Substitutions in an antibody Fv against an Alcanivorax response regulator

The target was a DNA-binding response regulator from an unclassified Alcanivorax, possibly a single domain of the full protein.

Target sequence: MRCALERVRPEEPQWESVGKLVLCDHSMAAFYQETDLGLTNTEFRLLQVLLEHRGAVLSKPFLYQAVLHRGCGRHDRSLDLHISHVRRKLRDAGAAESAVRTVWGQGYPLITDNL

Starting antibody Fv: VH: QVQLQQSGADLVRPGASVKLSCTASGFKFSYLYIHWVKQRPEQGLEWIGRIDLSSGEAKYAPKFQDKATLTADTSSNTAYLQLSSLTSEDTAVYYCGRLAPQPSWGQGTTLTVSS VL: DIVMTQSQKLMSTSVGDRVSITCKASQIVGRNVAWYQQKPGQSPKPLIYLAKNRDTGVPDRFTGSGSGTDFTLTINNVQSDDLADYFCLQDQQLPVTFGAGTKLELK

Folding the sequences together gives this model.
Amino acid sequence: MRCALERVRPEEPQWESVGKLVLCDHSMAAFYQETDLGLTNTEFRLLQVLLEHRGAVLSKPFLYQAVLHRGCGRHDRSLDLHISHVRRKLRDAGAAESAVRTVWGQGYPLITDNL
Amino acid sequence: QVQLQQSGADLVRPGASVKLSCTASGFKFSYLYIHWVKQRPEQGLEWIGRIDLSSGEAKYAPKFQDKATLTADTSSNTAYLQLSSLTSEDTAVYYCGRLAPQPSWGQGTTLTVSS
Amino acid sequence: DIVMTQSQKLMSTSVGDRVSITCKASQIVGRNVAWYQQKPGQSPKPLIYLAKNRDTGVPDRFTGSGSGTDFTLTINNVQSDDLADYFCLQDQQLPVTFGAGTKLELK
Repeated sequence: MRCALERVRPEEPQWESVGKLVLCDHSMAAFYQETDLGLTNTEFRLLQVLLEHRGAVLSKPFLYQAVLHRGCGRHDRSLDLHISHVRRKLRDAGAAESAVRTVWGQGYPLITDNL
Repeated sequence: QVQLQQSGADLVRPGASVKLSCTASGFKFSYLYIHWVKQRPEQGLEWIGRIDLSSGEAKYAPKFQDKATLTADTSSNTAYLQLSSLTSEDTAVYYCGRLAPQPSWGQGTTLTVSS
Repeated sequence: DIVMTQSQKLMSTSVGDRVSITCKASQIVGRNVAWYQQKPGQSPKPLIYLAKNRDTGVPDRFTGSGSGTDFTLTINNVQSDDLADYFCLQDQQLPVTFGAGTKLELK
């Protein structure tokens, strides 16, 4: 798959948004309205992957590979910790705390209805 | 890239009111906060307030609460700064700007209050 | 209100030098500091946002550093075109507040 019609402009910022949530790839920063979420690089990548597939339930194995670049070990809680931090930082910026949900036994989606 | 176009220079009498404008274009977000800043020679920069172009909600610095009124026309993406009961202390250059996620400023509007 | 202090009002330098301009916040502002360049008769030109990120088109010789309360704008290999006023601002909390500025001039 290619972005055939888009002109290449080196060093132009890449922006992604849904509702009031904005992700800036150049600075690796996410904002809710004008409030900087203060995400770590890993948390930014996690939110970026969730936004790219918004509405879809992304499995833990998929997210481990896409975000952490490894498999999920037994009793591995790294992904769940990053999810928890992203939820807290979204809430602290005034976004709905339920935007990143848990679908038990399946994974995590980003729900954008209230963003 | 957001672009902010401000209204032209104005010369007004003491006691009058004036309404300065700032029109935004080139933004891709569902919201845009427009900040207003006053700059006088030798006195630096003072934040007046900000307005959400999408909702019309405004917040003000306490110093400007009784001097300034911020409004918005969301259909034209234009923010307005109204200054009332003008005195010589209101002679300044007024800027509109976006501060996040990436800053952008208008060209400034020079206001001269003179009898 | 958060006070942004630029302790140096004027700095004299030579072309090719390295200059560091400091800004200190009276409270923790995290990374929510920006740096601006302003020349007489012109609007402020953004240089650095989120303490460290250069704005589009800003040369690599401009770098921002710091977090919390202490912030620095460093200009390496100063050029004559860099002679201007430089000020910081914080937008961690309202009201947005600005440093008083540091004027950079040639010796």

All structures here were modeled, so every effect on binding is a prediction and not a measurement. The prefixes H: and L: mark the antibody's heavy and light chains, and residues are numbered sequentially along each chain.

The starting design sat across a patch of target strands and loops. In CDR-H1, H:Phe29 lay against target Trp15, Ser17 and Val22, while H:Ser30 and H:Tyr31 hydrogen-bonded to the backbone of target Gly19 and Gln33, respectively. H:Tyr33 bonded to target Gln33, and H:His35 to target Glu34. In CDR-H3, H:Ala100, H:Pro101 and H:Gln102 together covered target Trp15, Val22, Phe31 and Glu34. On the light chain, L:Arg31 formed a salt bridge with target Asp36, L:Leu50 touched target Phe31, and L:Tyr49 and L:Asn53 rested on target Ser27. Each candidate was compared with the parent sequence, meaning the best design up to that point.

1. The substitution H:D52G had essentially no predicted effect. In CDR-H2, H:Asp52 had only grazed target Gln33, and glycine made no lasting contact. H:Ser30 also stopped packing against target Gly19. The aspartate apparently contributed little, and the parent sequence was kept.

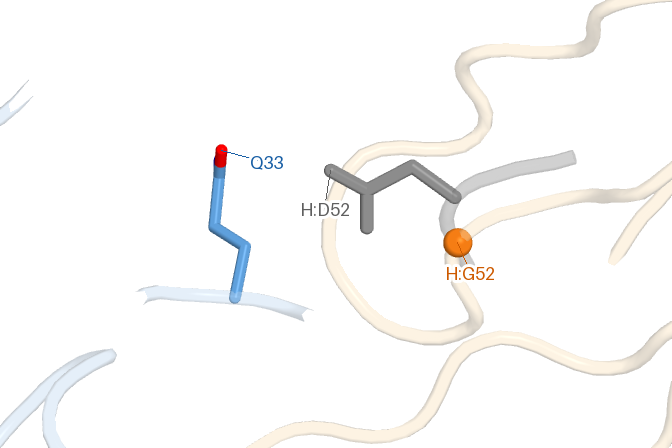
H:D52G is shown near target Gln33, with the old side chain in gray, the new residue in orange and the target in blue. In every panel, a dashed line is a polar contact in that particular model; some don't hold up in repeat predictions, and the text doesn't count them.

2. Combining H:S30N and H:Y31F gave a better predicted binder. H:Asn30 stayed against target Gly19 without the serine's backbone hydrogen bond. H:Phe31 likewise gave up the bond to the backbone of target Gln33, but it kept the packing on target Lys20 and Gln33 and added Val22. A ring without a hydroxyl may suit this partly nonpolar surface, although the gain could not be assigned to either substitution alone. Both entered the parent sequence.

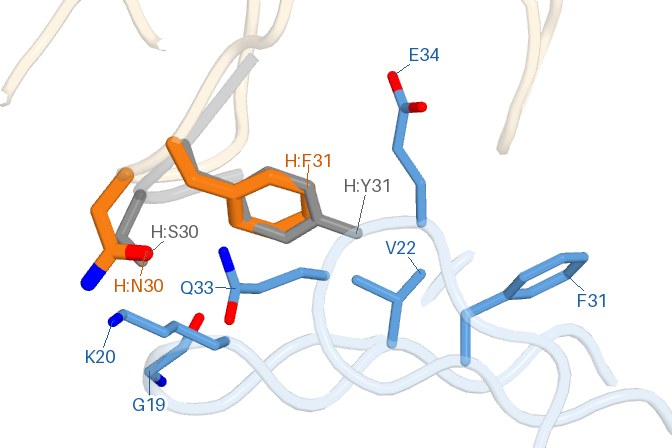
H:S30N and H:Y31F are shown with target Gly19, Lys20, Val22, Phe31, Gln33 and Glu34.

3. For L:Y49K, the predicted effect was negative. The framework residue L:Tyr49 had both packed against target Ser27 and hydrogen-bonded to it, whereas lysine only brushed target Trp15. A flexible, charged side chain may have been a poor replacement for the ring at this uncharged spot. Tyrosine was retained.

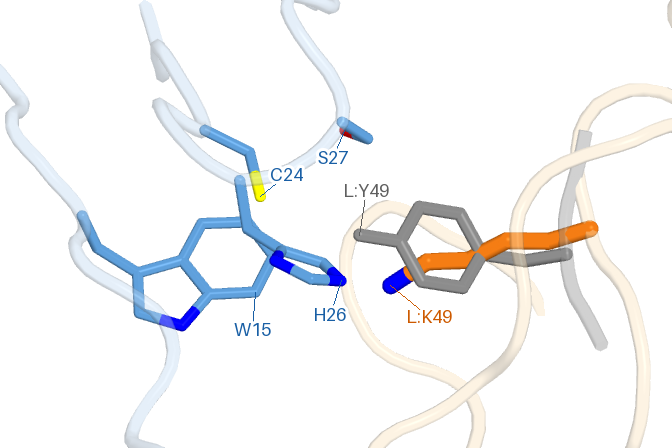
L:Y49K is shown with target Trp15, Cys24, His26 and Ser27.

4. The candidate carrying L:R31I was far inferior by the score. L:Arg31 in CDR-L1 had paired with target Asp36, and with isoleucine the complex could not be placed reliably, so no new contacts could be read. A short hydrocarbon side chain cannot balance a carboxylate, which suggested that the salt bridge helped anchor the antibody. The candidate was discarded.

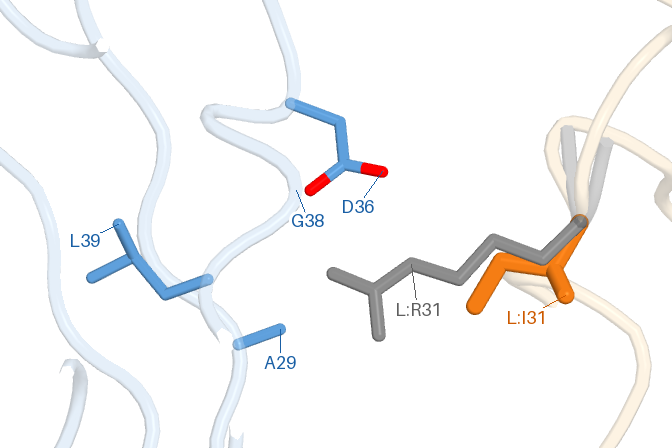
L:R31I, overlaid on the parent's pose, is shown with target Ala29, Asp36, Gly38 and Leu39.

5. With L:Y49S, predicted binding was about unchanged. Serine lost the tyrosine's packing and hydrogen bond at target Ser27 and formed no steady contact of its own. Those interactions therefore seemed dispensable, and their loss alone could not explain the lysine result. The parent sequence stayed as it was.

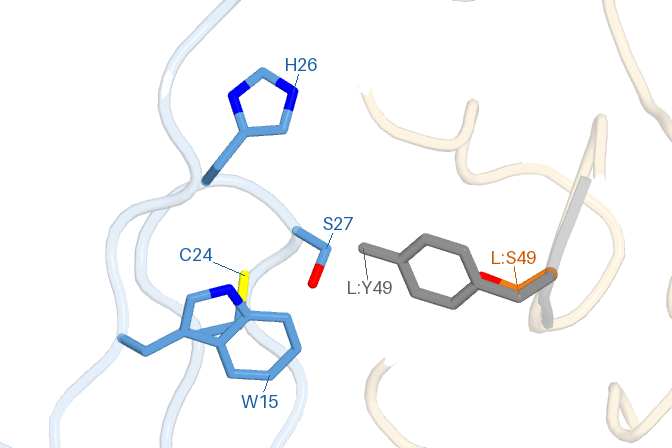
L:Y49S is shown with target Trp15, Cys24, His26 and Ser27.

6. Together, H:F31Y and L:N53F were neutral by the score. The restored H:Tyr31 lay against target Lys20 and Gln33 but no longer reached Val22. In CDR-L2, L:Phe53 rested on target Ser27 just as asparagine had, so the larger ring found no new partner. Both substitutions may have been harmless, or their effects may have canceled. Neither was carried forward.

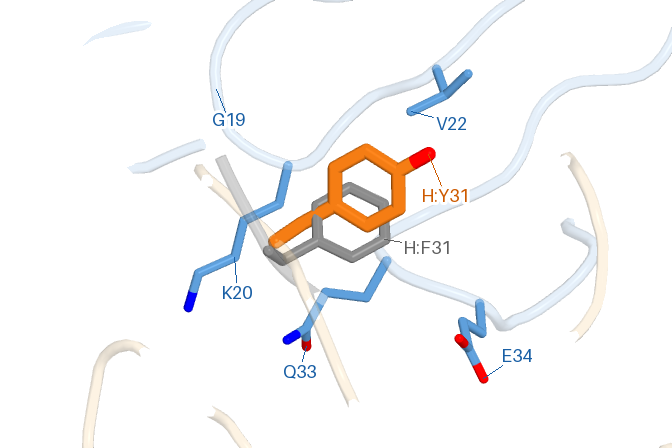
H:F31Y is shown with target Gly19, Lys20, Val22, Gln33 and Glu34.

7. The predicted effect of L:L94F was positive. L:Leu94 in CDR-L3 had made no steady contact with the target, and phenylalanine only just reached target Glu34. However, H:Arg50 now formed a salt bridge with that glutamate. The benefit may thus have been indirect, with the bulkier ring helping to position the charged pair. L:Phe94 joined the parent sequence.

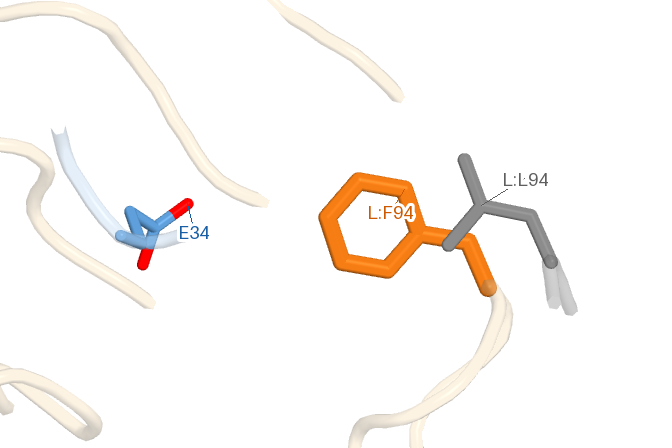
L:L94F is shown beside target Glu34.

8. H:A100Q produced a much poorer predicted binder. H:Ala100 in CDR-H3 had sat against target Phe31. Glutamine touched both that ring and target Glu34, but the antibody shifted on the target. H:Asp52 gained a salt bridge to target Lys20, while H:Phe31 left target Gln33, and L:Tyr49 lost its hydrogen bond to target Ser27 and the packing it had by then acquired on Trp15. The longer, polar side chain probably did not fit the space available, and alanine was kept.

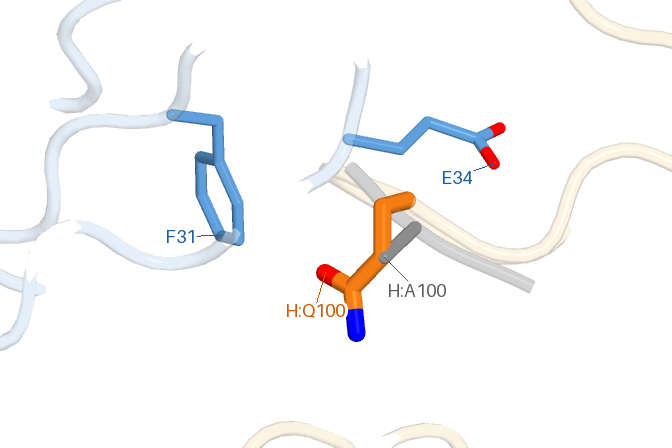
H:A100Q is shown with target Phe31 and Glu34.

9. The pair L:R31W and L:L50F had a strongly negative predicted effect. In the parent sequence, L:Arg31 bridged to target Asp36, and L:Leu50 lay against target Phe31 and Asp36. With the two aromatic replacements, the model gave no trustworthy arrangement of the complex. Losing the positive charge could have been enough, as the isoleucine candidate suggested, so the effect of L:Phe50 remained unknown. Both were dropped.

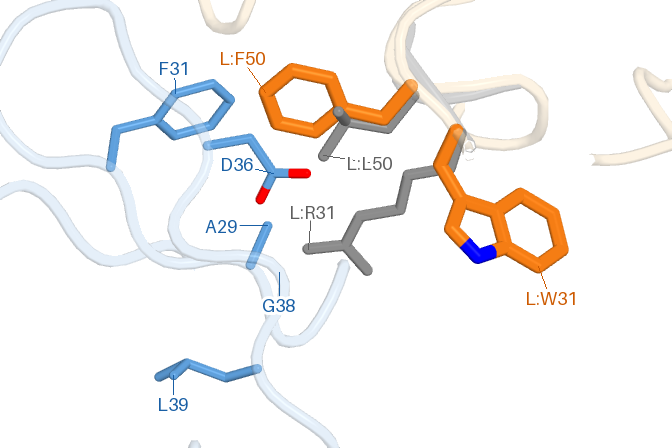
L:R31W and L:L50F, overlaid on the parent's pose, are shown with target Ala29, Phe31, Asp36, Gly38 and Leu39.

10. H:L99I left the score practically where it was. Although this position lay in CDR-H3, neither leucine nor isoleucine made steady contact with the target. Exchanging similar hydrophobic side chains outside the contact surface seemed to matter little, and the parent sequence was unchanged.

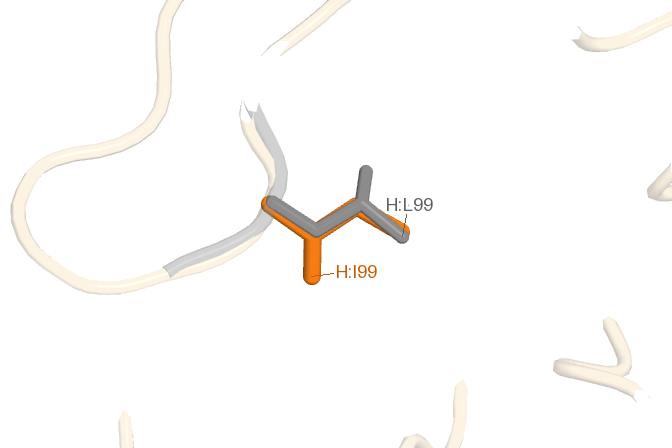
H:L99I is shown with no target residue near enough to be drawn.

11. L:Y49N made the candidate a poorer predicted binder. Tyrosine had lain against target Trp15 and Ser27 and hydrogen-bonded to the latter. Asparagine held none of these contacts, and the pose moved. Serine had been tolerated without them, albeit in an earlier parent sequence, so the contacts did not fully explain the difference. L:Tyr49 remained.

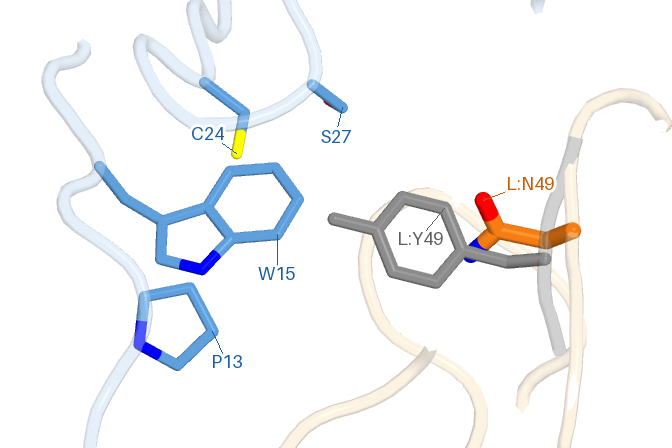
L:Y49N is shown with target Pro13, Trp15, Cys24 and Ser27.

12. After H:Y33R, the candidate was level with the parent sequence by the score. Arginine preserved the tyrosine's hydrogen bond to target Gln33 and its packing on Glu34. It also added a salt bridge to that glutamate, but lost the packing on Gln33. Because H:Arg50 had already paired with target Glu34, another positive charge may have offered little. Tyrosine was kept.

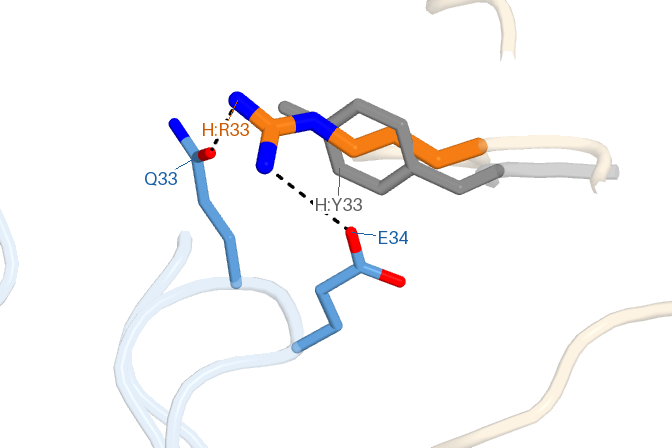
H:Y33R is shown with target Gln33 and Glu34.

13. The predicted effect of L:R31T was sharply negative. Threonine made only glancing contact with target Asp36, where arginine had formed a salt bridge. A small polar side chain evidently could not stand in for a long, charged one, in keeping with the isoleucine and tryptophan candidates. The substitution was rejected.

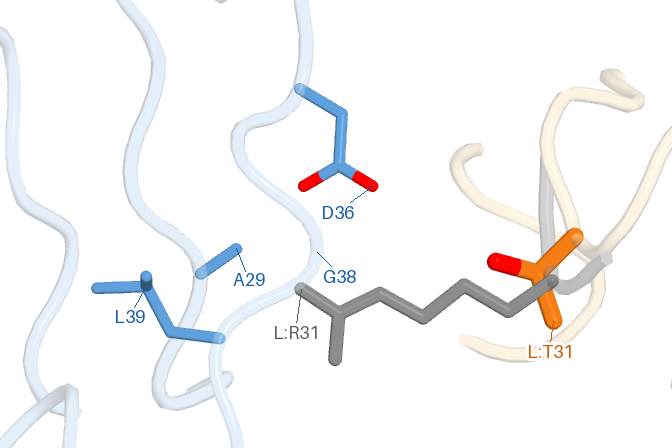
L:R31T is shown with target Ala29, Asp36, Gly38 and Leu39.

14. A candidate with H:F31L and L:T56W was inferior by the score. H:Leu31 retained the contact with target Lys20 but not those with Val22 and Gln33. In CDR-L2, L:Trp56 lay against target Pro13, whereas threonine had touched Glu12. L:Tyr49 also lost its packing on target Trp15. Leucine may have been too small to span the surface that the ring covered, but either substitution could have caused the decline. Neither was retained.

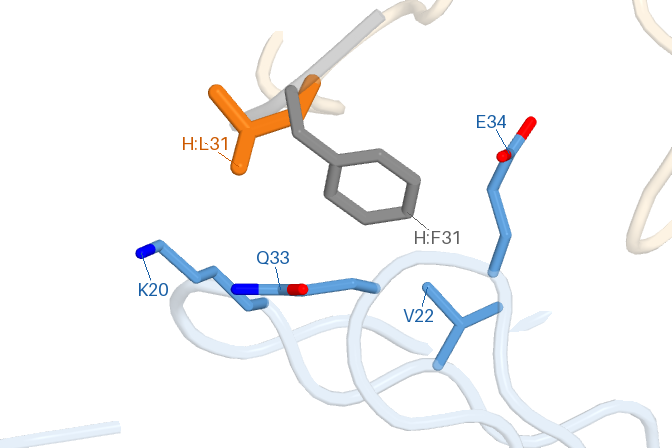
H:F31L is shown with target Lys20, Val22, Gln33 and Glu34.

15. H:F29Y was superior to the parent sequence by the score. Phenylalanine had lain against target Trp15, Ser17 and Val22, and tyrosine kept only the latter two. Its hydroxyl might suit the polar surroundings of target Ser17, but no new hydrogen bond appeared, and the contacts did not account for the gain. H:Tyr29 became part of the parent sequence.

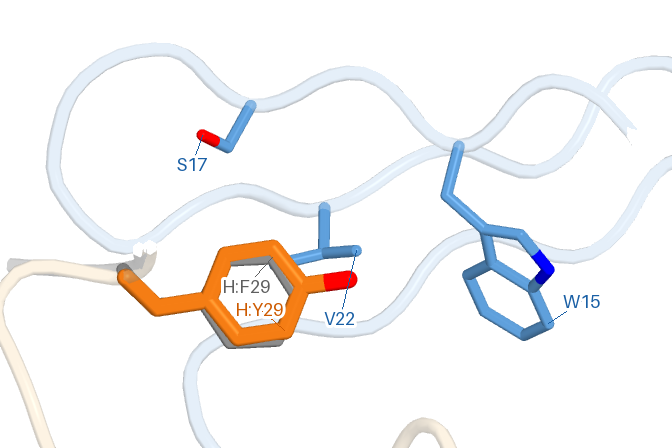
H:F29Y is shown with target Trp15, Ser17 and Val22.

16. Pairing H:A100Q with L:V96Y yielded a far poorer predicted binder. Glutamine again extended the alanine's contact with target Phe31 to Glu34, while neither valine nor tyrosine at L:96 in CDR-L3 steadily touched the target. H:His35 gained packing on target Glu34, but H:Tyr29 left target Val22, H:Tyr33 lost its hydrogen bond to target Gln33, and L:Tyr49 left target Trp15. Given its earlier result, glutamine was the likelier cause. Both substitutions were set aside.

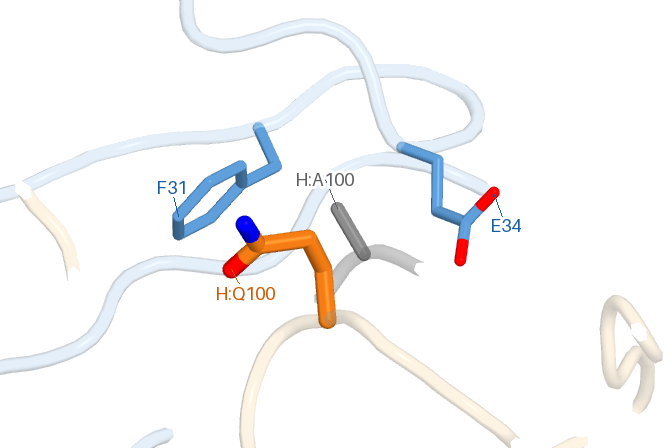
H:A100Q is shown with target Phe31 and Glu34.

17. On its own in the same parent sequence, H:A100Q had a large negative predicted effect. Glutamine touched target Phe31, as alanine had. H:Tyr29 gained packing on target Trp15, and L:Phe94 on target Glu34. However, the hydrogen bonds from H:Tyr33 to target Gln33 and from H:His35 to target Glu34 disappeared, and H:Pro101 came away from target Val22. Glutamine was therefore sufficient for a large decline without L:V96Y, probably because its bulk disturbed neighboring contacts. Alanine stayed.

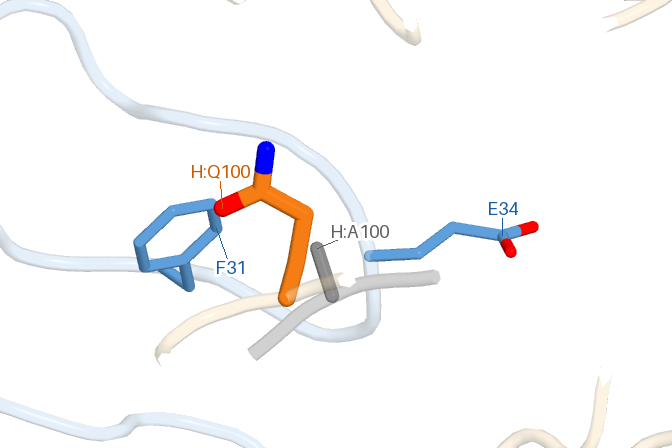
H:A100Q is shown beside target Phe31 and Glu34.

The best design overall was candidate 15, which carried H:F29Y, H:S30N, H:Y31F and L:L94F. It was a far better predicted binder than the starting design, and its interface was modeled with confidence.

Final sequence: VH: QVQLQQSGADLVRPGASVKLSCTASGFKYNFLYIHWVKQRPEQGLEWIGRIDLSSGEAKYAPKFQDKATLTADTSSNTAYLQLSSLTSEDTAVYYCGRLAPQPSWGQGTTLTVSS VL: DIVMTQSQKLMSTSVGDRVSITCKASQIVGRNVAWYQQKPGQSPKPLIYLAKNRDTGVPDRFTGSGSGTDFTLTINNVQSDDLADYFCLQDQQFPVTFGAGTKLELK

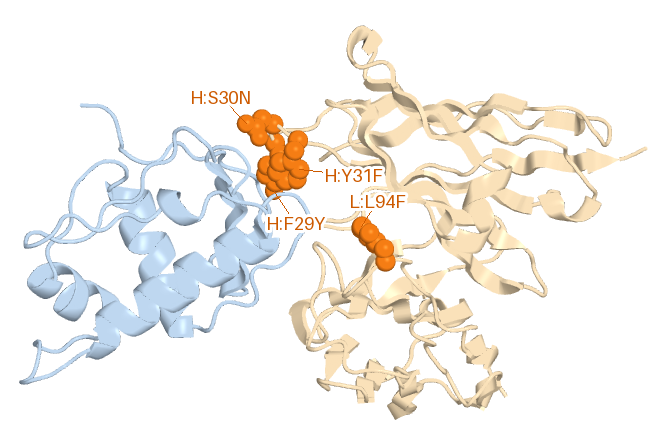
The whole final complex is shown with the target in pale blue, the antibody in pale orange and the side chains that differ from the start as orange spheres.

For this target, the predictions favored a binder that covered the nonpolar patch of Trp15, Val22 and Phe31 and supplied positive partners for the acidic residues beside it. The clearest preferences were for arginine at L:31, facing target Asp36, and for the small alanine at H:100, against target Phe31. Next to that alanine, H:Pro101 spanned the nonpolar patch. Target Glu34 was held by H:Arg50 and H:His35, with phenylalanine favored nearby at L:94, while H:33 accepted either tyrosine or arginine as a hydrogen-bond partner for target Gln33.

In CDR-H1, the predictions favored tyrosine at H:29 over target Ser17 and Val22, and asparagine at H:30 together with phenylalanine at H:31 along target Gly19, Lys20, Val22 and Gln33. At L:49, near target Trp15 and Ser27, tyrosine was unsurpassed, although serine was tolerated. The changes to avoid, according to the models, were uncharged replacements at L:31, glutamine at H:100, and lysine or asparagine at L:49. A new contact was not enough to improve predicted binding when it came at the expense of those around it.